Designing a nanobody against a DUF968 domain-containing protein

The target is a DUF968 domain-containing protein.

Target sequence: MRSPKRLAEIRKLPCIRCGYPHSQAAHSNFSEHGKGKGIKADDKYTIPLCHSCHQWFDQYRGMGLVESKEWFDKMLEKTERMLNLKDGEVF

Starting nanobody: QVQLQESGGGLVQAGGSLRLSCKASGIIVRRSLMTWYRQAPGKERELVALIFGVDFIRTVDSVKGRFTISRDNVQNTVYLEMNNLKPEDTAVYYCNADPPGSIRDYWGQGTQVTVSS

Predicted starting complex, target first:
Amino acid sequence: MRSPKRLAEIRKLPCIRCGYPHSQAAHSNFSEHGKGKGIKADDKYTIPLCHSCHQWFDQYRGMGLVESKEWFDKMLEKTERMLNLKDGEVF
Amino acid sequence: QVQLQESGGGLVQAGGSLRLSCKASGIIVRRSLMTWYRQAPGKERELVALIFGVDFIRTVDSVKGRFTISRDNVQNTVYLEMNNLKPEDTAVYYCNADPPGSIRDYWGQGTQVTVSS
Repeated sequence: MRSPKRLAEIRKLPCIRCGYPHSQAAHSNFSEHGKGKGIKADDKYTIPLCHSCHQWFDQYRGMGLVESKEWFDKMLEKTERMLNLKDGEVF
Repeated sequence: QVQLQESGGGLVQAGGSLRLSCKASGIIVRRSLMTWYRQAPGKERELVALIFGVDFIRTVDSVKGRFTISRDNVQNTVYLEMNNLKPEDTAVYYCNADPPGSIRDYWGQGTQVTVSS
């Protein structure tokens, strides 16, 4: 699923890792979210990260695969709380 | 050790006002995602309002215009100002803190708000 509207809303949120007020839309790195070779994960699996936290997220973070998925899932849950999608809006 | 202490609950007549406080220690309110939840008897806990970052605020539609979340970063305290209270606002109100980037969050013990008709 691709949603330019969701990505725009994500970029308005503060960085979920450090709270910095400027974010990029960071996609999941996990195949169960649609990540493949040369293919970004589904746009619904995006979290707000500032530039430096996005680089940290995309590089090896010193966490195992299970821990990285748990971290992302928790950050996604926090992100969903902050998003305010109204009835009839597409994500 | 992280501790969250809610206060300011009580019994109030419909149309009245209360201000809840959540004083935090062991975490920095300014850096954390701070959320007020409430749970009425026999119901699921529900989000009421949250504050994060410089000035990001979200308040749920059912209380929008009546409840205001704010914080005092010097006192390390989050507030929920509740106006025009209704009997359906009766619940235990909980403060939740999510430190930045952590998978662990923290809960206060809750404060009872009772709105009589």

Every structure and binding outcome here is computed rather than measured.

The first design makes F52I and D98Q in the nanobody. F52 rests against target P14, I16, G19 and M82, while D98 forms salt bridges with target K74, K78 and R81. Is this variant worth synthesizing for tighter binding?

Prediction: No, it probably binds far worse. The pose shifts, I52 reaches only target I16, and Q98 touches target M75 and K78 without salt bridges. Either substitution could be responsible.

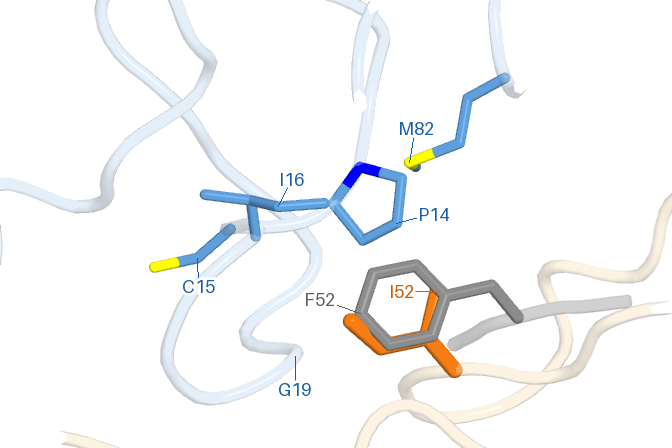
F52I near target P14, I16 and M82, with the old side chain gray, the new orange and target residues blue. These views use one predicted model apiece and draw its polar contacts as dashes; the discussion ignores those that don't recur across predictions.

Binder R58 hydrogen-bonds to the target's R81 backbone and touches its M82. Is there any binding penalty from R58Y together with F52M?

Prediction: Yes, a penalty. In a shifted pose, Y58 touches target R81 and M82 without the hydrogen bond, and M52 keeps only target I16. A flexible chain may cover the target's P14 to G19 loop less well than a flat ring.

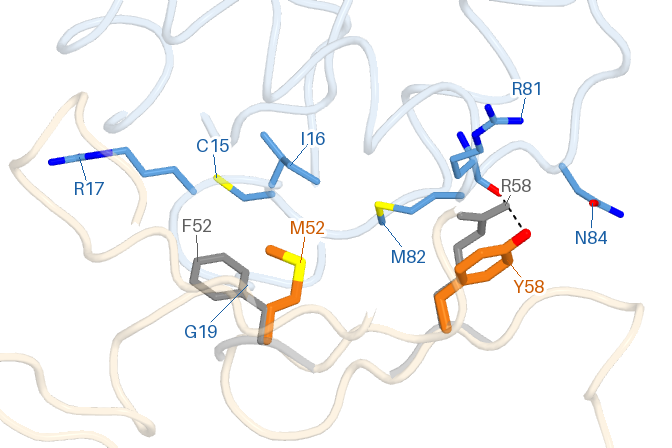
F52M and R58Y near target I16, R81 and M82, with the old binder overlaid on the new pose.

The backbones of binder P99 and G101 hydrogen-bond to target K78 and W71, respectively. Would P99A and G101L be worth keeping?

Prediction: Not especially; modelled binding barely changes. Neither new residue holds a steady target contact, so those bonds seem dispensable here.

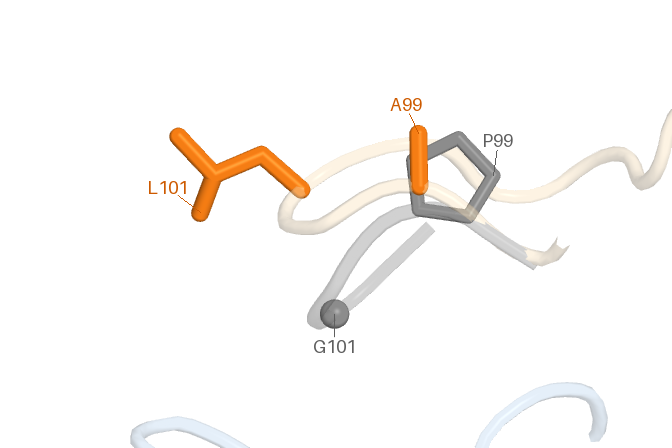
P99A and G101L, with the old binder overlaid on the new pose.

Binder L50 lies against target R81 and M82, and binder I103 against target W71 and K74. Do L50V and I103L give better affinity than the working design, still the starting sequence?

Prediction: No, poorer predicted affinity. The pose moves, with V50 meeting target L85 and L103 meeting target E70 and W71. Both remain hydrophobic, suggesting that shape matters at one or both sites.

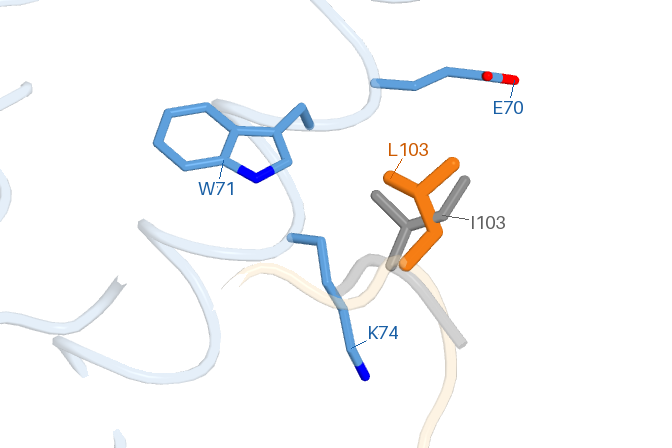
I103L near target E70, W71 and K74.

Binder F56 touches target L13, P14 and M82, sharing a patch with binder F52. Should we expect F52S with F56Y to keep, gain or lose binding?

Prediction: Likely to lose binding. Y56 retains the packing and adds a hydrogen bond to the target's M82 backbone, but S52 only grazes target P14 and M82. Losing the ring probably outweighs the new bond.

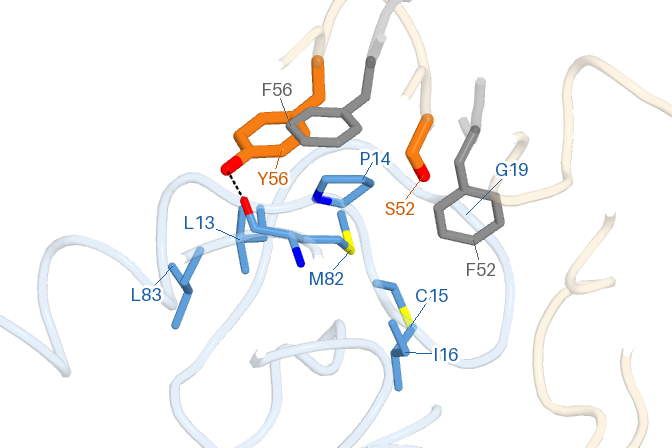
F52S and F56Y near target L13, P14 and M82.

F52Y adds a hydroxyl to the ring on the target loop, and D105E lengthens a binder side chain that hardly reaches target K74. Does this variant show enhanced affinity?

Prediction: Yes, computed affinity is enhanced, and this becomes the working design. Y52 preserves the packing and hydrogen-bonds to the target backbone at C15, I16 and G19. E105 forms salt bridges with target K74 and R81. Both the hydroxyl and the longer reach plausibly help.

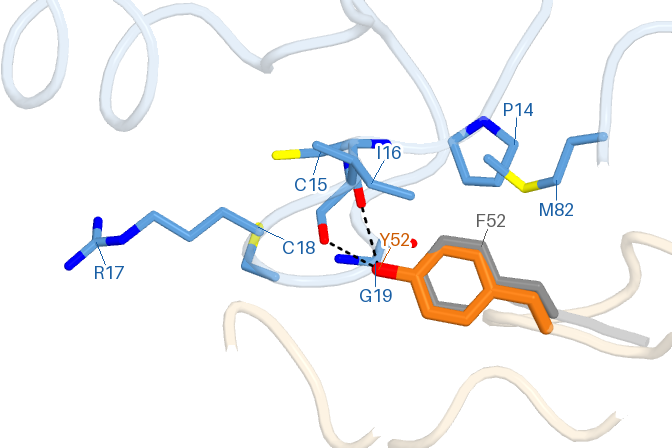
F52Y beside target P14 through G19 and M82.

Binder R58 now leans on target M82, L83 and N84, while binder P100 brushes target R17. Is a variant with R58N and P100N worth synthesizing for tighter binding?

Prediction: Yes, likely worth it, and both are carried forward. N58 hydrogen-bonds to the target backbone at R81 and M82. N100 touches target R17 and C18 and bonds to the latter's backbone. Short amides seem suited to this exposed backbone, though their contributions cannot be separated.

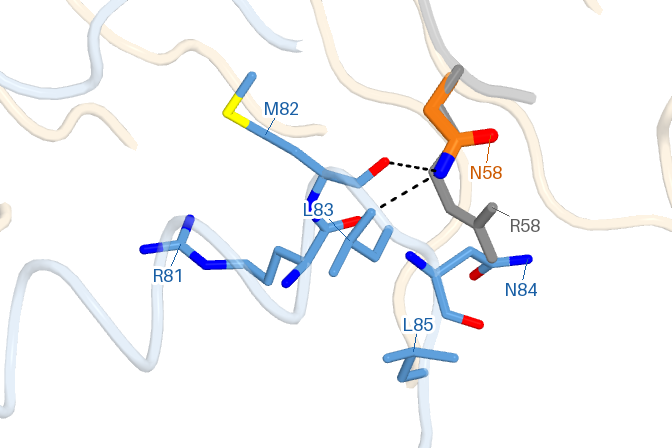
R58N near target R81, M82 and N84.

L50D puts a charge where leucine meets target R81 and M82, and N58S shortens the side chain bonding to their backbone. Any binding penalty?

Prediction: Yes, a large expected penalty. No reliable pose emerges, so contacts cannot explain it. Burying a charge beside methionine is one possible cost.

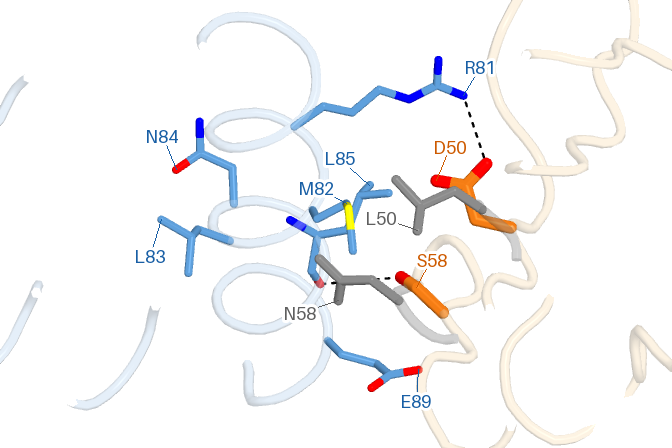
L50D and N58S with target R81, M82 and L85.

Binder G53 skims target G19, and the backbone of binder S102 hydrogen-bonds to target K78. Would G53R and S102A be worth keeping?

Prediction: No, modelled binding declines. A102 keeps its backbone bond, and R53 touches target P14 and bonds to the target's G19 backbone. However, binder Y52 and N100 lose loop contacts, perhaps because arginine crowds the loop.

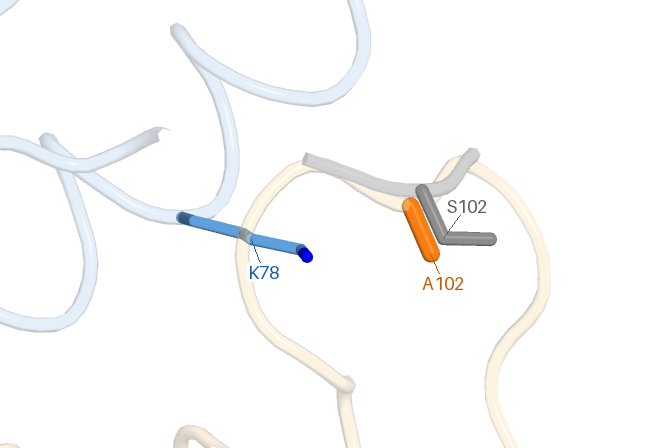
S102A beside target K78.

Binder T35 hydrogen-bonds to target R81, and binder I103 sits against target W71 and K74. Do T35Q and I103Q give better affinity than the working design?

Prediction: No, poorer computed affinity. Q35 still bonds to target R81, but Q103 keeps only target W71, and binder S102 loses its bond to target K78. A polar amide may replace isoleucine's hydrophobic surface poorly.

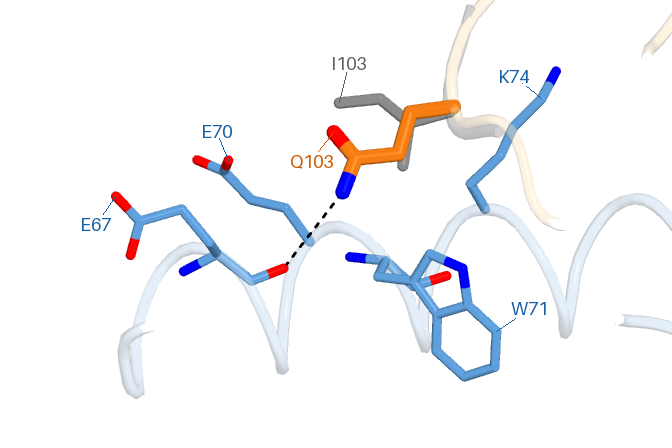
I103Q near target E70, W71 and K74.

The backbone of binder G101 now bonds to target R17 and W71, while binder G53 scarcely meets the target. Is G53Q with G101W expected to keep, gain or lose binding?

Prediction: Likely to keep it, and the working design stays. Q53 bonds to the target's G19 backbone and W101 lies against target R17 and C18. Binder Y52 loses hydrogen bonds to the loop, so gains and losses may cancel.

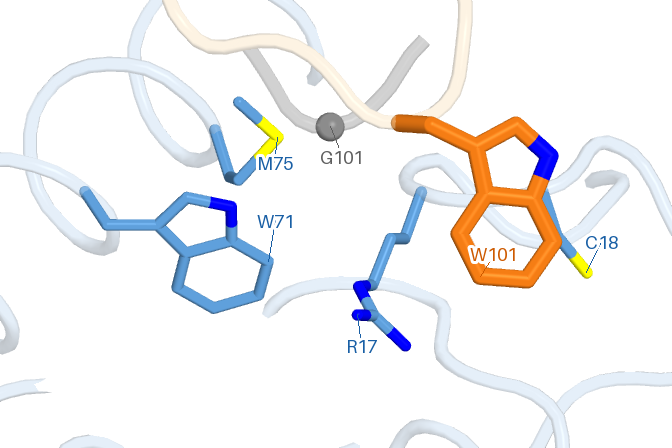
G101W near target R17, C18 and W71.

L50I reshapes the side chain against target R81 and M82, and G53N adds an amide near target G19. Does this variant show enhanced affinity?

Prediction: No, predicted affinity is diminished. N53 bonds to the target's G19 backbone, but binder Y52 loses its own bond there, and I50 loses target R81. Trading hydrogen bonds probably leaves nothing to offset the lost packing.

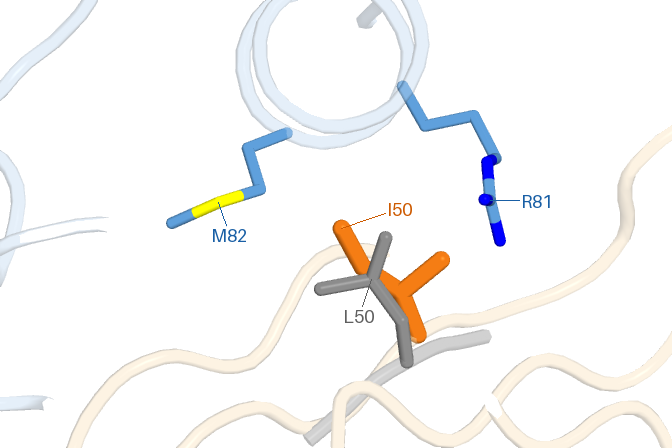
L50I beside target R81 and M82.

G53L and G101S replace the glycine near target G19 and the glycine bonded to target R17 and W71. Is this pair worth synthesizing for tighter binding?

Prediction: No, it probably binds far worse. L53 touches target G19, which binder Y52 loses, and S101 has no lasting contact. Binder D98 and E105 also end up near target E77, where like charges may repel.

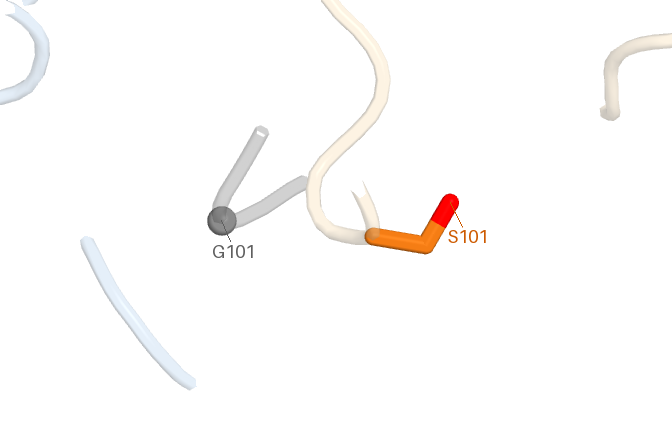
G101S, with the old binder overlaid on the new pose.

Binder D98 now forms salt bridges with target K74 and R81, and binder G53 still just grazes target G19. Any binding penalty from G53S and D98S?

Prediction: None; it is a predicted bonus, and both join the working design. S53 touches target P14 and bonds to the target's G19 backbone. S98 hydrogen-bonds to target K78, and binder Y37 regains a bond to target R81. Position 98 apparently needs no charge here, perhaps because binder E105 serves the same basic patch.

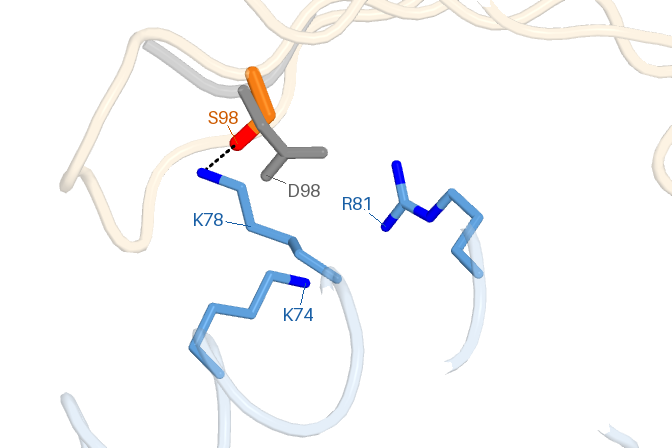
D98S near target K74, K78 and R81.

S53G removes that serine from target P14 and G19, while D55S changes a binder residue with no steady target contact. Would they be worth keeping?

Prediction: Not especially; computed binding barely changes, so the working design stands. G53 only brushes target G19, and S55 finds no partner. This hints that D98S mattered more in the previous design.

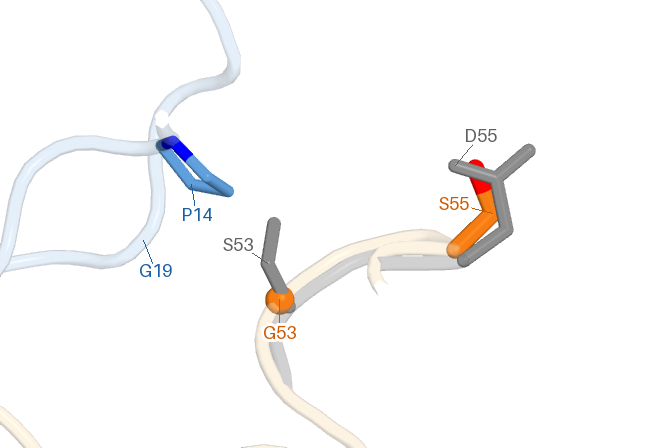
S53G and D55S with target P14 and G19.

Binder Y52 covers the target loop and bonds to its backbone, while binder G101 bonds to target I16, R17 and W71. Do Y52L and G101R give better affinity?

Prediction: No, much poorer modelled affinity. L52 touches only target P14 and M82, without hydrogen bonds, and R101 sits against target R17. Lost loop coverage and repulsion between arginines could both contribute.

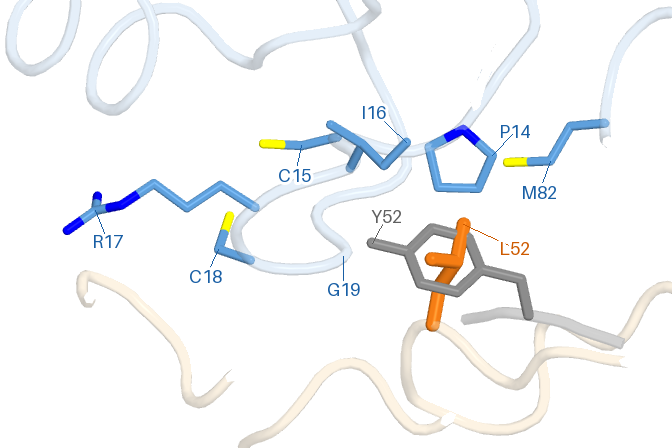
Y52L near target P14, C15, I16 and M82.

Binder F56 rests on target L13, P14 and M82, and binder N100 bonds to the target's C18 backbone. Should F56I with N100L keep, gain or lose binding?

Prediction: Likely to lose binding. I56 no longer reaches target P14, and L100 merely skims the loop. Isoleucine's smaller surface and leucine's inability to hydrogen-bond through its side chain are plausible causes.

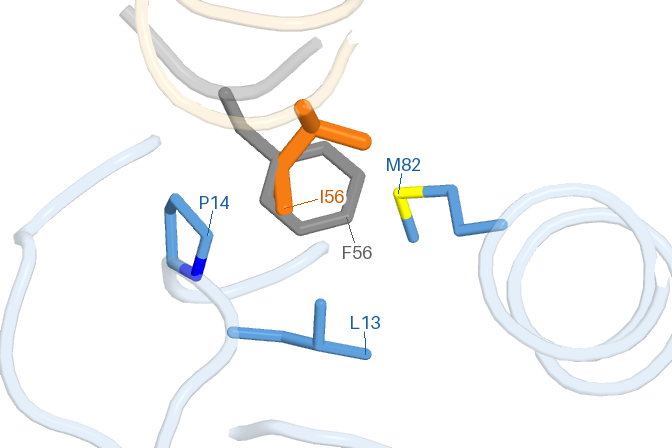
F56I near target L13, P14 and M82.

Binder S53 contacts target P14 and G19, while binder E105 pairs with target K74 and R81, close to the target's acidic E77. Does S53Y with E105W show enhanced affinity?

Prediction: No, expected affinity is greatly diminished. Y53 touches target G19 without a hydrogen bond, and W105 lies against target E77, K78 and R81. Added bulk seems a poor exchange for those polar interactions.

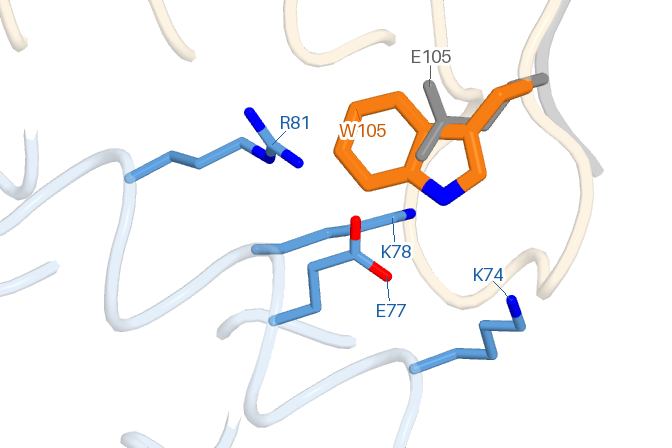
E105W near target K74, E77, K78 and R81.

The best design carries F52Y, G53S, R58N, D98S, P100N and D105E, and is predicted to bind far better than the start, with a confidently modelled interface.

Final sequence: QVQLQESGGGLVQAGGSLRLSCKASGIIVRRSLMTWYRQAPGKERELVALIYSVDFINTVDSVKGRFTISRDNVQNTVYLEMNNLKPEDTAVYYCNASPNGSIREYWGQGTQVTVSS

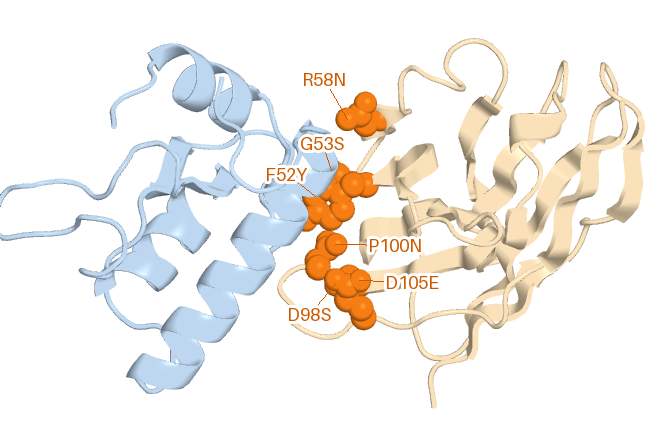
The final complex, with the target pale blue, the binder pale orange and side chains that differ from the start as orange spheres.

On the target's P14 to G19 loop, the predictions favor packing combined with hydrogen bonds to backbone: tyrosine at binder position 52, phenylalanine at 56, asparagine at 100, and serine or glycine at 53. Along the target helix from W71 to M82, they favor leucine at binder position 50 and isoleucine at 103 for hydrophobic fit, asparagine at 58 and serine at 98 for hydrogen bonds, and glutamate at 105 to reach target K74 and R81.

Because substitutions came in pairs, each preference is an inference. With that caution, the predictions argue against removing the ring at binder position 52, reshaping or charging 50, placing a positive charge beside target R17, or adding bulk that disturbs the hold of binder Y52 and N100 on the loop.